Client: The target is a bacterial RNA 2',3'-cyclic phosphodiesterase.

Target sequence: MRTFIAINLDPEIKKALSLLIEELDKGHKNIKWVRHEGMHLTFKFLGEIGREKVPEIENVLKMISKNYESFSMKFKGTGSFPSGMKNPRVLWVGIEEEETLTALQAQLEGELEKLGFPRERRKFHAHLTLGRVKSLFNIKETLSLLEKYRDRDFGEMNAKKISFIQSTLKPTGAEYSILSEFELK

Starting minibinder: GLITFEEFKKEAEKDPKVADDLLEVFKIADVDGSGRLSEQQIAKMFEQLFGDDLKKYKAFRRVIKRIQ

Consultant: All the structures and binding outcomes here are computed predictions, not measurements.

Client: Is Ile28Leu with Ala43Met favourable for binding? The binder's Ile28 touches target Phe81 and makes a backbone hydrogen bond to target Arg122, while its Ala43 grazes target Phe45.

Consultant: Yes, the pair is predicted to be favourable, and this variant becomes the template for further replacements. Leu28 keeps the backbone bond and shifts to target Pro82, while Met43 settles against target Phe45. The longer methionine may cover that ring better, though either replacement could be responsible.

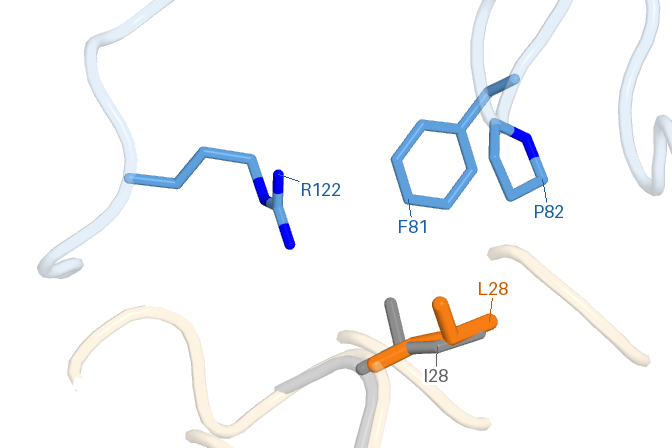
Ile28Leu, with the old side chain gray, the new one orange, and target Phe81, Pro82 and Arg122 blue. Throughout, dashed lines are the polar contacts of just the one model drawn; the text follows the consensus of the predictions, so the two can differ.

Client: What would you expect from Leu54Tyr? This helix 4 leucine rests against target Leu169, Lys170 and Pro171.

Consultant: Much weaker predicted binding, so the template stays. The variant has no reliable placement on the target, leaving no new contacts to interpret. The ring may simply be too bulky here.

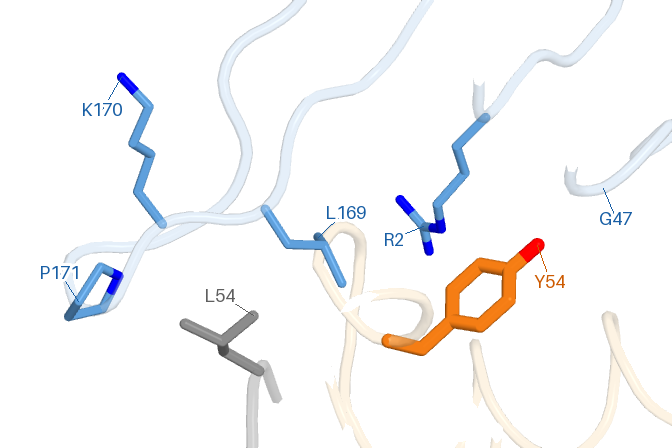
Leu54Tyr overlaid on the template's pose, with target Arg2, Gly47, Leu169, Lys170 and Pro171.

Client: Do Ser34Asp and Arg61Met improve recognition? The binder's Ser34, in a loop, has no lasting target contact, and its Arg61 lies against target Glu48.

Consultant: No, predicted recognition is about the same, and neither is kept. Asp34 forms a salt bridge with target Arg121, but Met61 hardly reaches target Glu48, and binder Asp52 loses hold of target Ala174. The gains and losses may cancel.

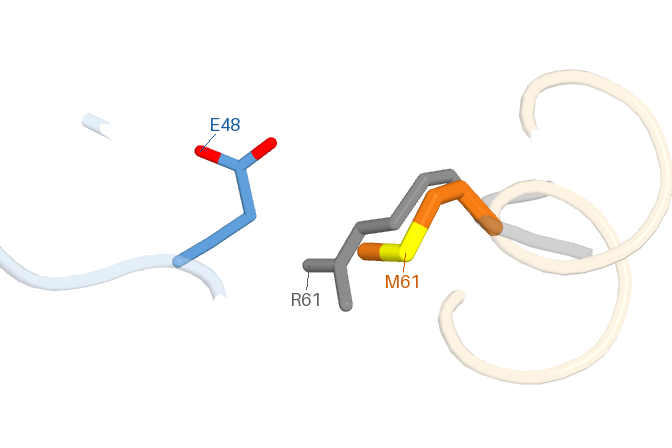
Arg61Met beside target Glu48.

Client: Does Leu49Tyr raise, lower or preserve binding? This helix 3 leucine sits against target Phe81 and Arg89.

Consultant: It lowers predicted binding sharply, so leucine stays. Tyr49 touches both residues and adds target Val90, so the contacts alone don't explain the drop. Perhaps the site accommodates a rigid, hydroxyl-bearing ring poorly.

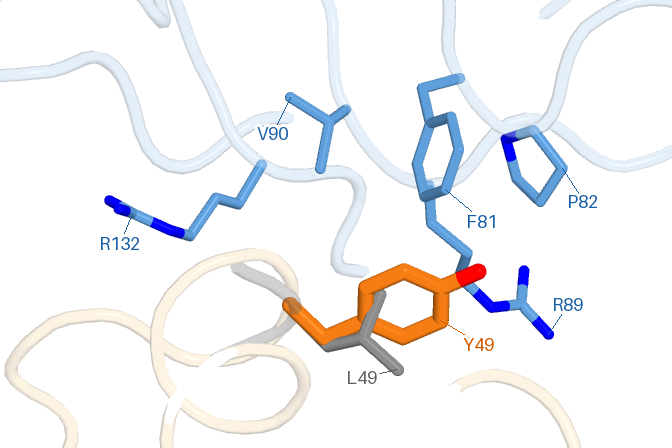
Leu49Tyr among target Phe81, Pro82, Arg89, Val90 and Arg132.

Client: How do Asp32Leu and Gln40Glu affect affinity? Binder Asp32 forms a salt bridge with target Arg121, and binder Gln40 touches target Pro118.

Consultant: Predicted affinity decreases, and the template stands. Both new side chains touch the same partners, but leucine cannot pair with the arginine's charge. That is a plausible cost, although the new charge at binder position 40 could also contribute.

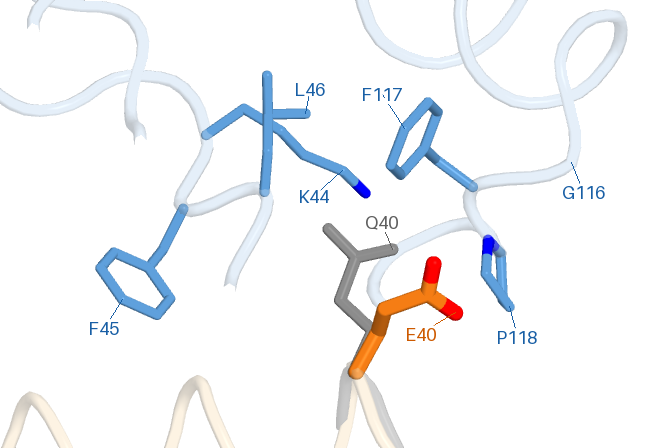
Gln40Glu with target Lys44, Phe45, Leu46, Phe117 and Pro118.

Client: What is the binding consequence of Tyr57Leu? This helix 4 tyrosine lies against target Arg2 and Leu169 and hydrogen-bonds to target Glu48.

Consultant: Reduced binding is predicted, so tyrosine stays. Leu57 still touches target Arg2 and Leu169 but loses the hydrogen bond, and a new salt bridge from binder Arg61 to target Glu48 does not make up the difference. A broad aromatic ring probably fits this surface better.

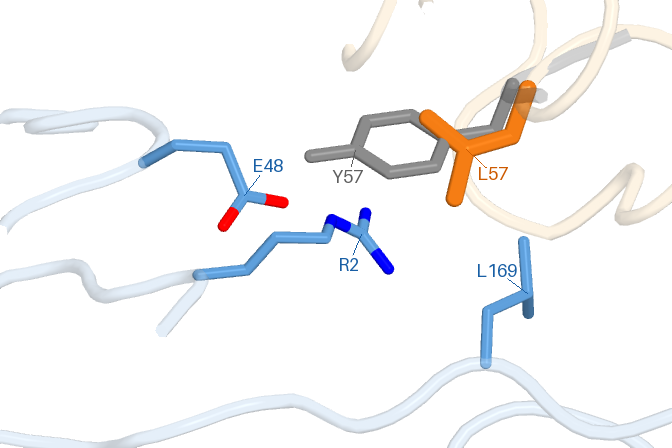
Tyr57Leu with target Arg2, Glu48 and Leu169.

Client: Is Glu47Asp with Arg61Ala favourable? Binder Glu47 pairs with target Arg2, touches target Phe45 and makes a backbone hydrogen bond to target Arg132. Binder Arg61 meets target Glu48.

Consultant: The prediction is neutral, and the template is unchanged. Asp47 keeps those interactions, while Ala61 makes no consistent contact. This suggests that a shorter acid suffices and that the binder's arginine contributes little.

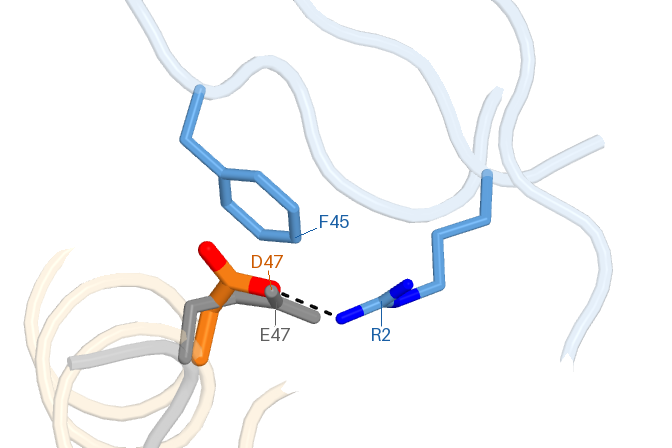
Glu47Asp with target Arg2 and Phe45.

Client: What should Leu54Val with Arg61Glu do to binding strength? The leucine contacts target Leu169, Lys170 and Pro171, and the arginine contacts target Glu48.

Consultant: They are expected to weaken it greatly, and both are dropped. Val54 no longer reaches target Pro171, and Glu61 puts a negative charge near target Glu48. Since variants with uncharged methionine or alanine at 61 hold level, repulsion is a likely cause, but the valine's share cannot be separated.

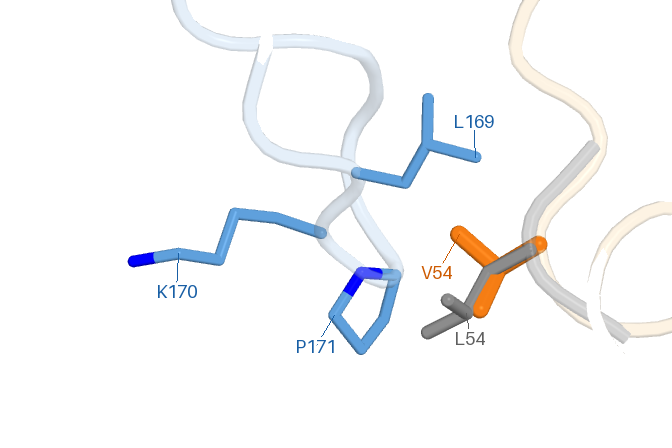
Leu54Val with target Leu169, Lys170 and Pro171.

Client: Does Lys44Ser improve recognition? This lysine, in the binder's helix 3, lies against target Glu120 and forms a salt bridge with it.

Consultant: Yes, predicted recognition improves, and this becomes the template. Ser44 hydrogen-bonds to the same glutamate. Binder Gln41 gains a hydrogen bond to the backbone of target Arg119, and binder Met45 and Gln48 reach target Arg122. The smaller side chain may let the helix sit closer, outweighing the lost salt bridge.

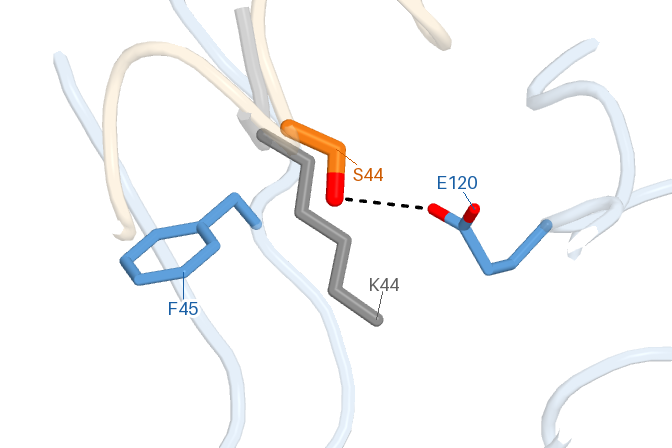
Lys44Ser with target Phe45 and Glu120.

Client: Do Ser38Ala and Leu54Pro raise, lower or preserve binding? The loop serine touches target Pro118, and the leucine still meets target Leu169, Lys170 and Pro171.

Consultant: They raise predicted binding, and both enter the template. Ala38 stays against target Pro118, while Pro54 only brushes target Leu169 and Lys170. Elsewhere, binder Leu37 gains contact with target Arg121, and binder Asp52 with target Arg132. Alanine may suit its nonpolar neighbour, or proline may stiffen the start of helix 4; neither is tried alone.

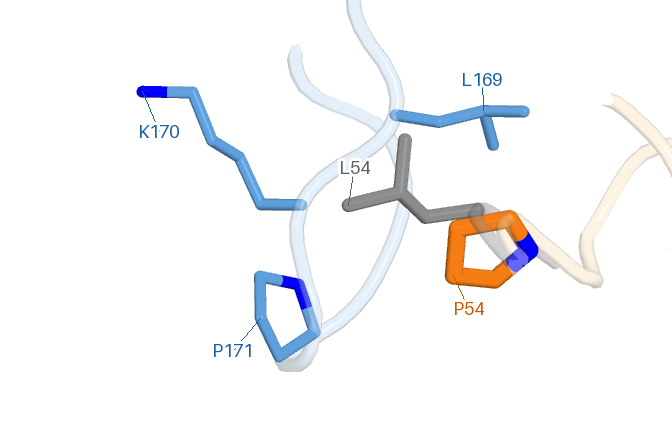
Leu54Pro with target Leu169, Lys170 and Pro171.

Client: What is the effect of Val31Glu and Arg36Leu on affinity? Binder Val31 rests on target Arg121 and Arg122, and binder Arg36 makes a backbone hydrogen bond to the former.

Consultant: Computed affinity decreases, so neither is carried forward. Leu36 keeps the backbone bond, but Glu31 loses contact with target Arg121, and binder Asp30 loses its salt bridge there. An acid near arginines looks attractive, yet this pair may disturb the loop's fit.

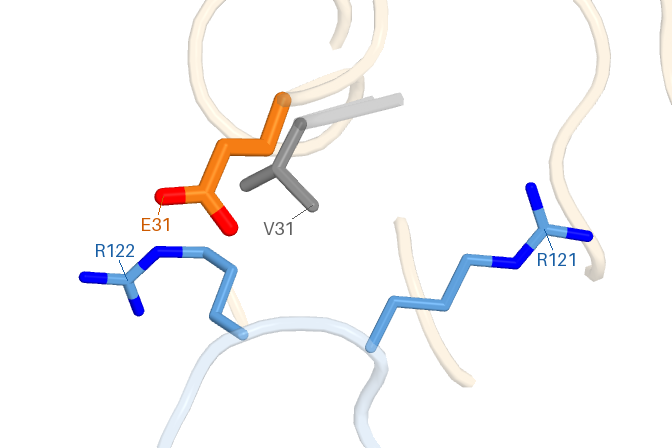
Val31Glu with target Arg121 and Arg122.

Client: How would you summarise Met43Ala with Glu47Tyr? The methionine now covers target Phe45, Leu46 and Gly47, while the glutamate engages target Arg2, Phe45 and Arg132.

Consultant: Predicted binding is essentially unaltered, and the template stays. Ala43 touches only target Phe45. Tyr47 gives up the salt bridge to target Arg2 but keeps the other contacts. Binder Asp52 takes over that bridge, which may compensate.

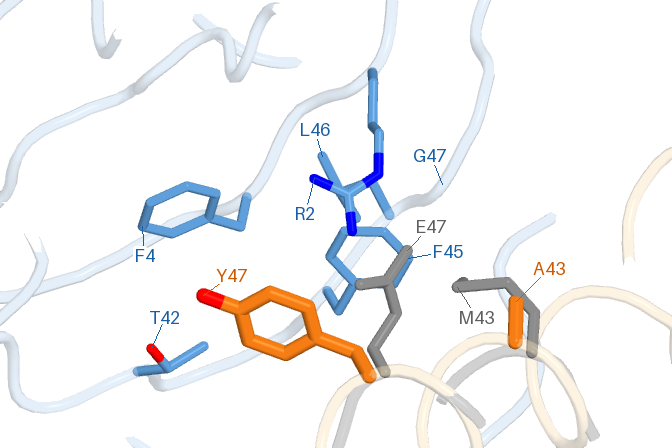
Glu47Tyr and Met43Ala with target Arg2, Phe4, Thr42, Phe45, Leu46 and Gly47.

Client: Is Leu49Met a favourable replacement, given that the leucine touches target Phe81 and Arg89?

Consultant: It is predicted to be neither favourable nor harmful, so leucine remains. Met49 keeps contact with target Arg89 but not Phe81. A flexible nonpolar chain apparently fits where tyrosine's ring does not.

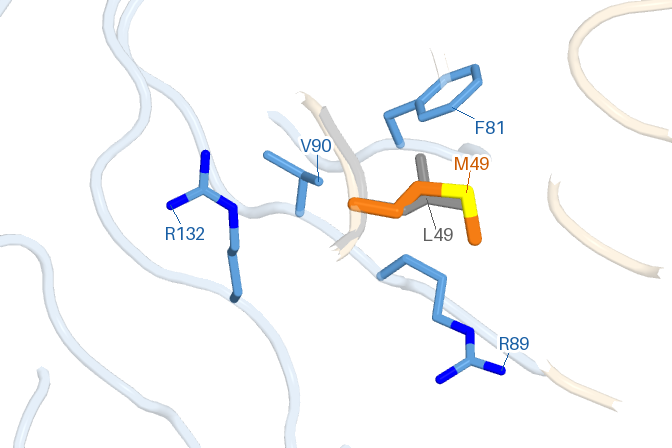
Leu49Met with target Phe81, Arg89, Val90 and Arg132.

Client: What would you expect of Asp52Leu? This loop aspartate touches target Lys32 and Arg132, makes a backbone hydrogen bond to that lysine, and forms a salt bridge with target Lys134.

Consultant: Binding is expected to weaken, and aspartate stays. Leu52 leaves those partners for target Arg2 and Ala174, while binder Tyr57 loses packing against target Glu48 and Leu169. The acid probably anchors the loop to this positively charged patch.

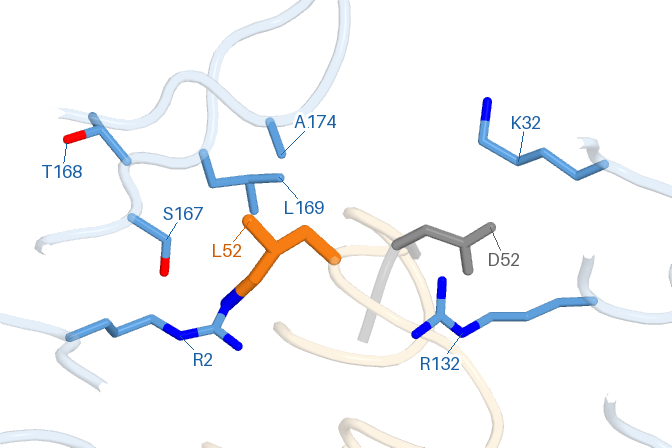
Asp52Leu with target Arg2, Lys32, Arg132, Leu169 and Ala174.

Client: Does Val31Tyr with Gln40Ser improve recognition? The valine touches target Arg121 and Arg122. The glutamine touches target Pro118 and hydrogen-bonds to the backbone of target Phe45.

Consultant: No, modelled recognition worsens, and the template holds. Tyr31 keeps both arginine contacts and bonds to the backbone of target Arg121, although binder Asp30 and Ser34 lose their links to that residue. Ser40 lacks the glutamine's hydrogen bond and scarcely reaches target Pro118, so it may be too short.

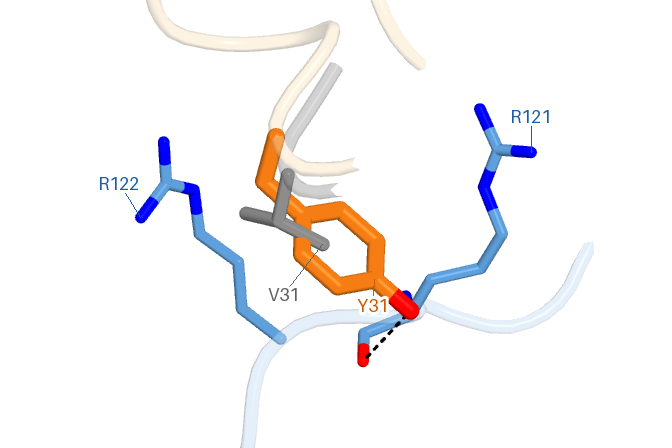
Val31Tyr with target Arg121 and Arg122.

Client: And does Val31Tyr with Ala38Asn raise, lower or preserve binding? The valine starts against the same arginines, and the alanine against target Pro118.

Consultant: It roughly preserves predicted binding and is not adopted. Tyr31 behaves as before, while Asn38 keeps the proline contact and bonds to the backbone of target Arg119. That points toward Gln40Ser as the previous variant's liability, unless asparagine is offsetting a cost of the tyrosine.

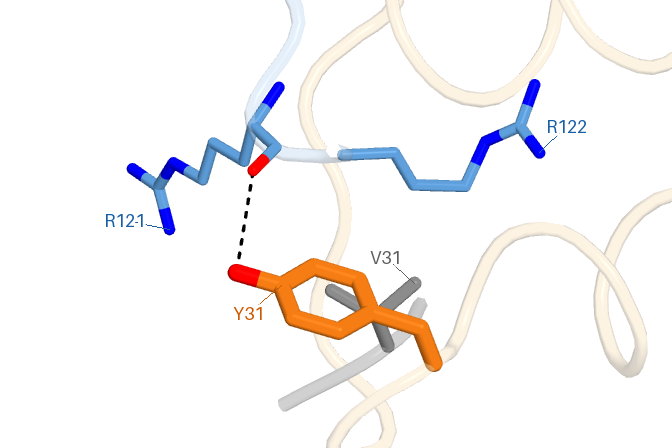
Val31Tyr in the variant carrying Ala38Asn, with target Arg121 and Arg122.

Client: How does Tyr57Trp affect affinity? The tyrosine lies against target Arg2, Glu48 and Leu169 and hydrogen-bonds to that glutamate.

Consultant: There is no discernible effect on predicted affinity, so tyrosine stays. Trp57 covers the same residues without the hydrogen bond, and binder Arg61 gains a salt bridge to target Glu48. Set beside the leucine variant, this suggests that the aromatic surface matters more than the hydroxyl.

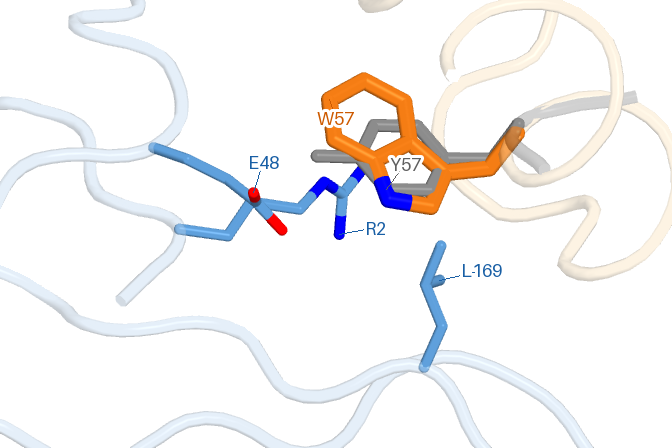
Tyr57Trp with target Arg2, Glu48 and Leu169.

Client: What follows for binding from Glu24Arg with Tyr57Ala? Binder Glu24, in helix 2, pairs with target Arg89 and hydrogen-bonds to target Asn87. The tyrosine covers target Arg2, Glu48 and Leu169.

Consultant: Reduced binding is predicted, and neither is kept. Arg24 touches target Pro82 and bonds to target Asn87, but both it and binder Asp21 are left without a salt bridge to target Arg89. Ala57 merely skims target Leu169. The charge reversal, the missing ring or both could explain the decline.

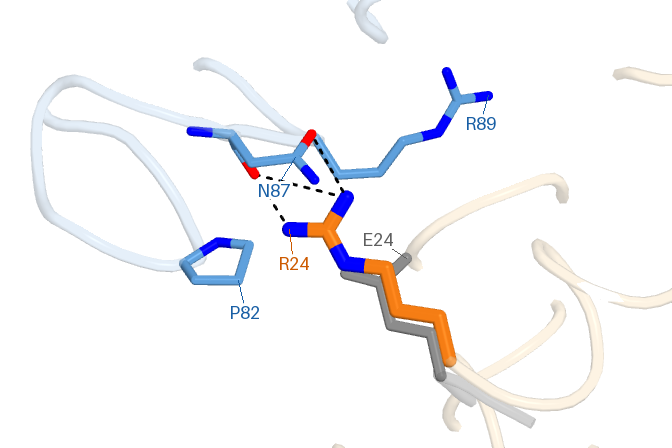
Glu24Arg with target Pro82, Asn87 and Arg89.

Client: Which design ranks best overall?

Consultant: The template carrying Ile28Leu, Ser38Ala, Ala43Met, Lys44Ser and Leu54Pro. Its predicted binding is far better than the starting design's, and its interface is modelled with confidence.

Final sequence: GLITFEEFKKEAEKDPKVADDLLEVFKLADVDGSGRLAEQQIMSMFEQLFGDDPKKYKAFRRVIKRIQ

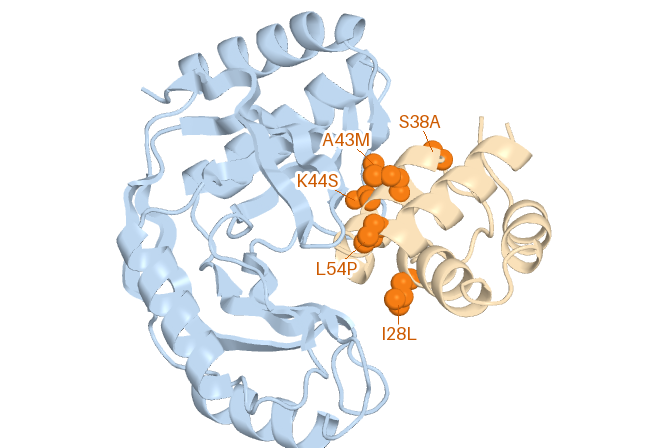
The whole final complex, with the target pale blue, the binder pale orange and side chains that differ from the start as orange spheres.

Client: What does this target want from a binder?

Consultant: The predictions favour acids facing the target's basic residues: binder Asp21 and Glu24 at target Arg89, binder Asp30 and Asp32 near target Arg121, and binder Asp52 and Asp53 at target Lys134. Of these, only Asp52 is replaced on its own, so its case is clearest.

They also favour moderate nonpolar side chains, with binder Leu28, Met45 and Leu49 around target Phe81, and an aromatic ring at binder position 57 against target Arg2, Glu48 and Leu169. Along the binder's helix 3, they prefer a small polar serine at 44 and probably glutamine's reach at 40. Leu28 with Met43, and Ala38 with Pro54, are supported only as pairs, while binder position 47 appears tolerant.

On the binder, the predictions argue against tyrosine at 49 or 54 and leucine at 52 or 57. Paired replacements suggest, less firmly, avoiding an acid at 31, the loss of one at 24 or 32, and especially an acid at 61 facing the target's Glu48.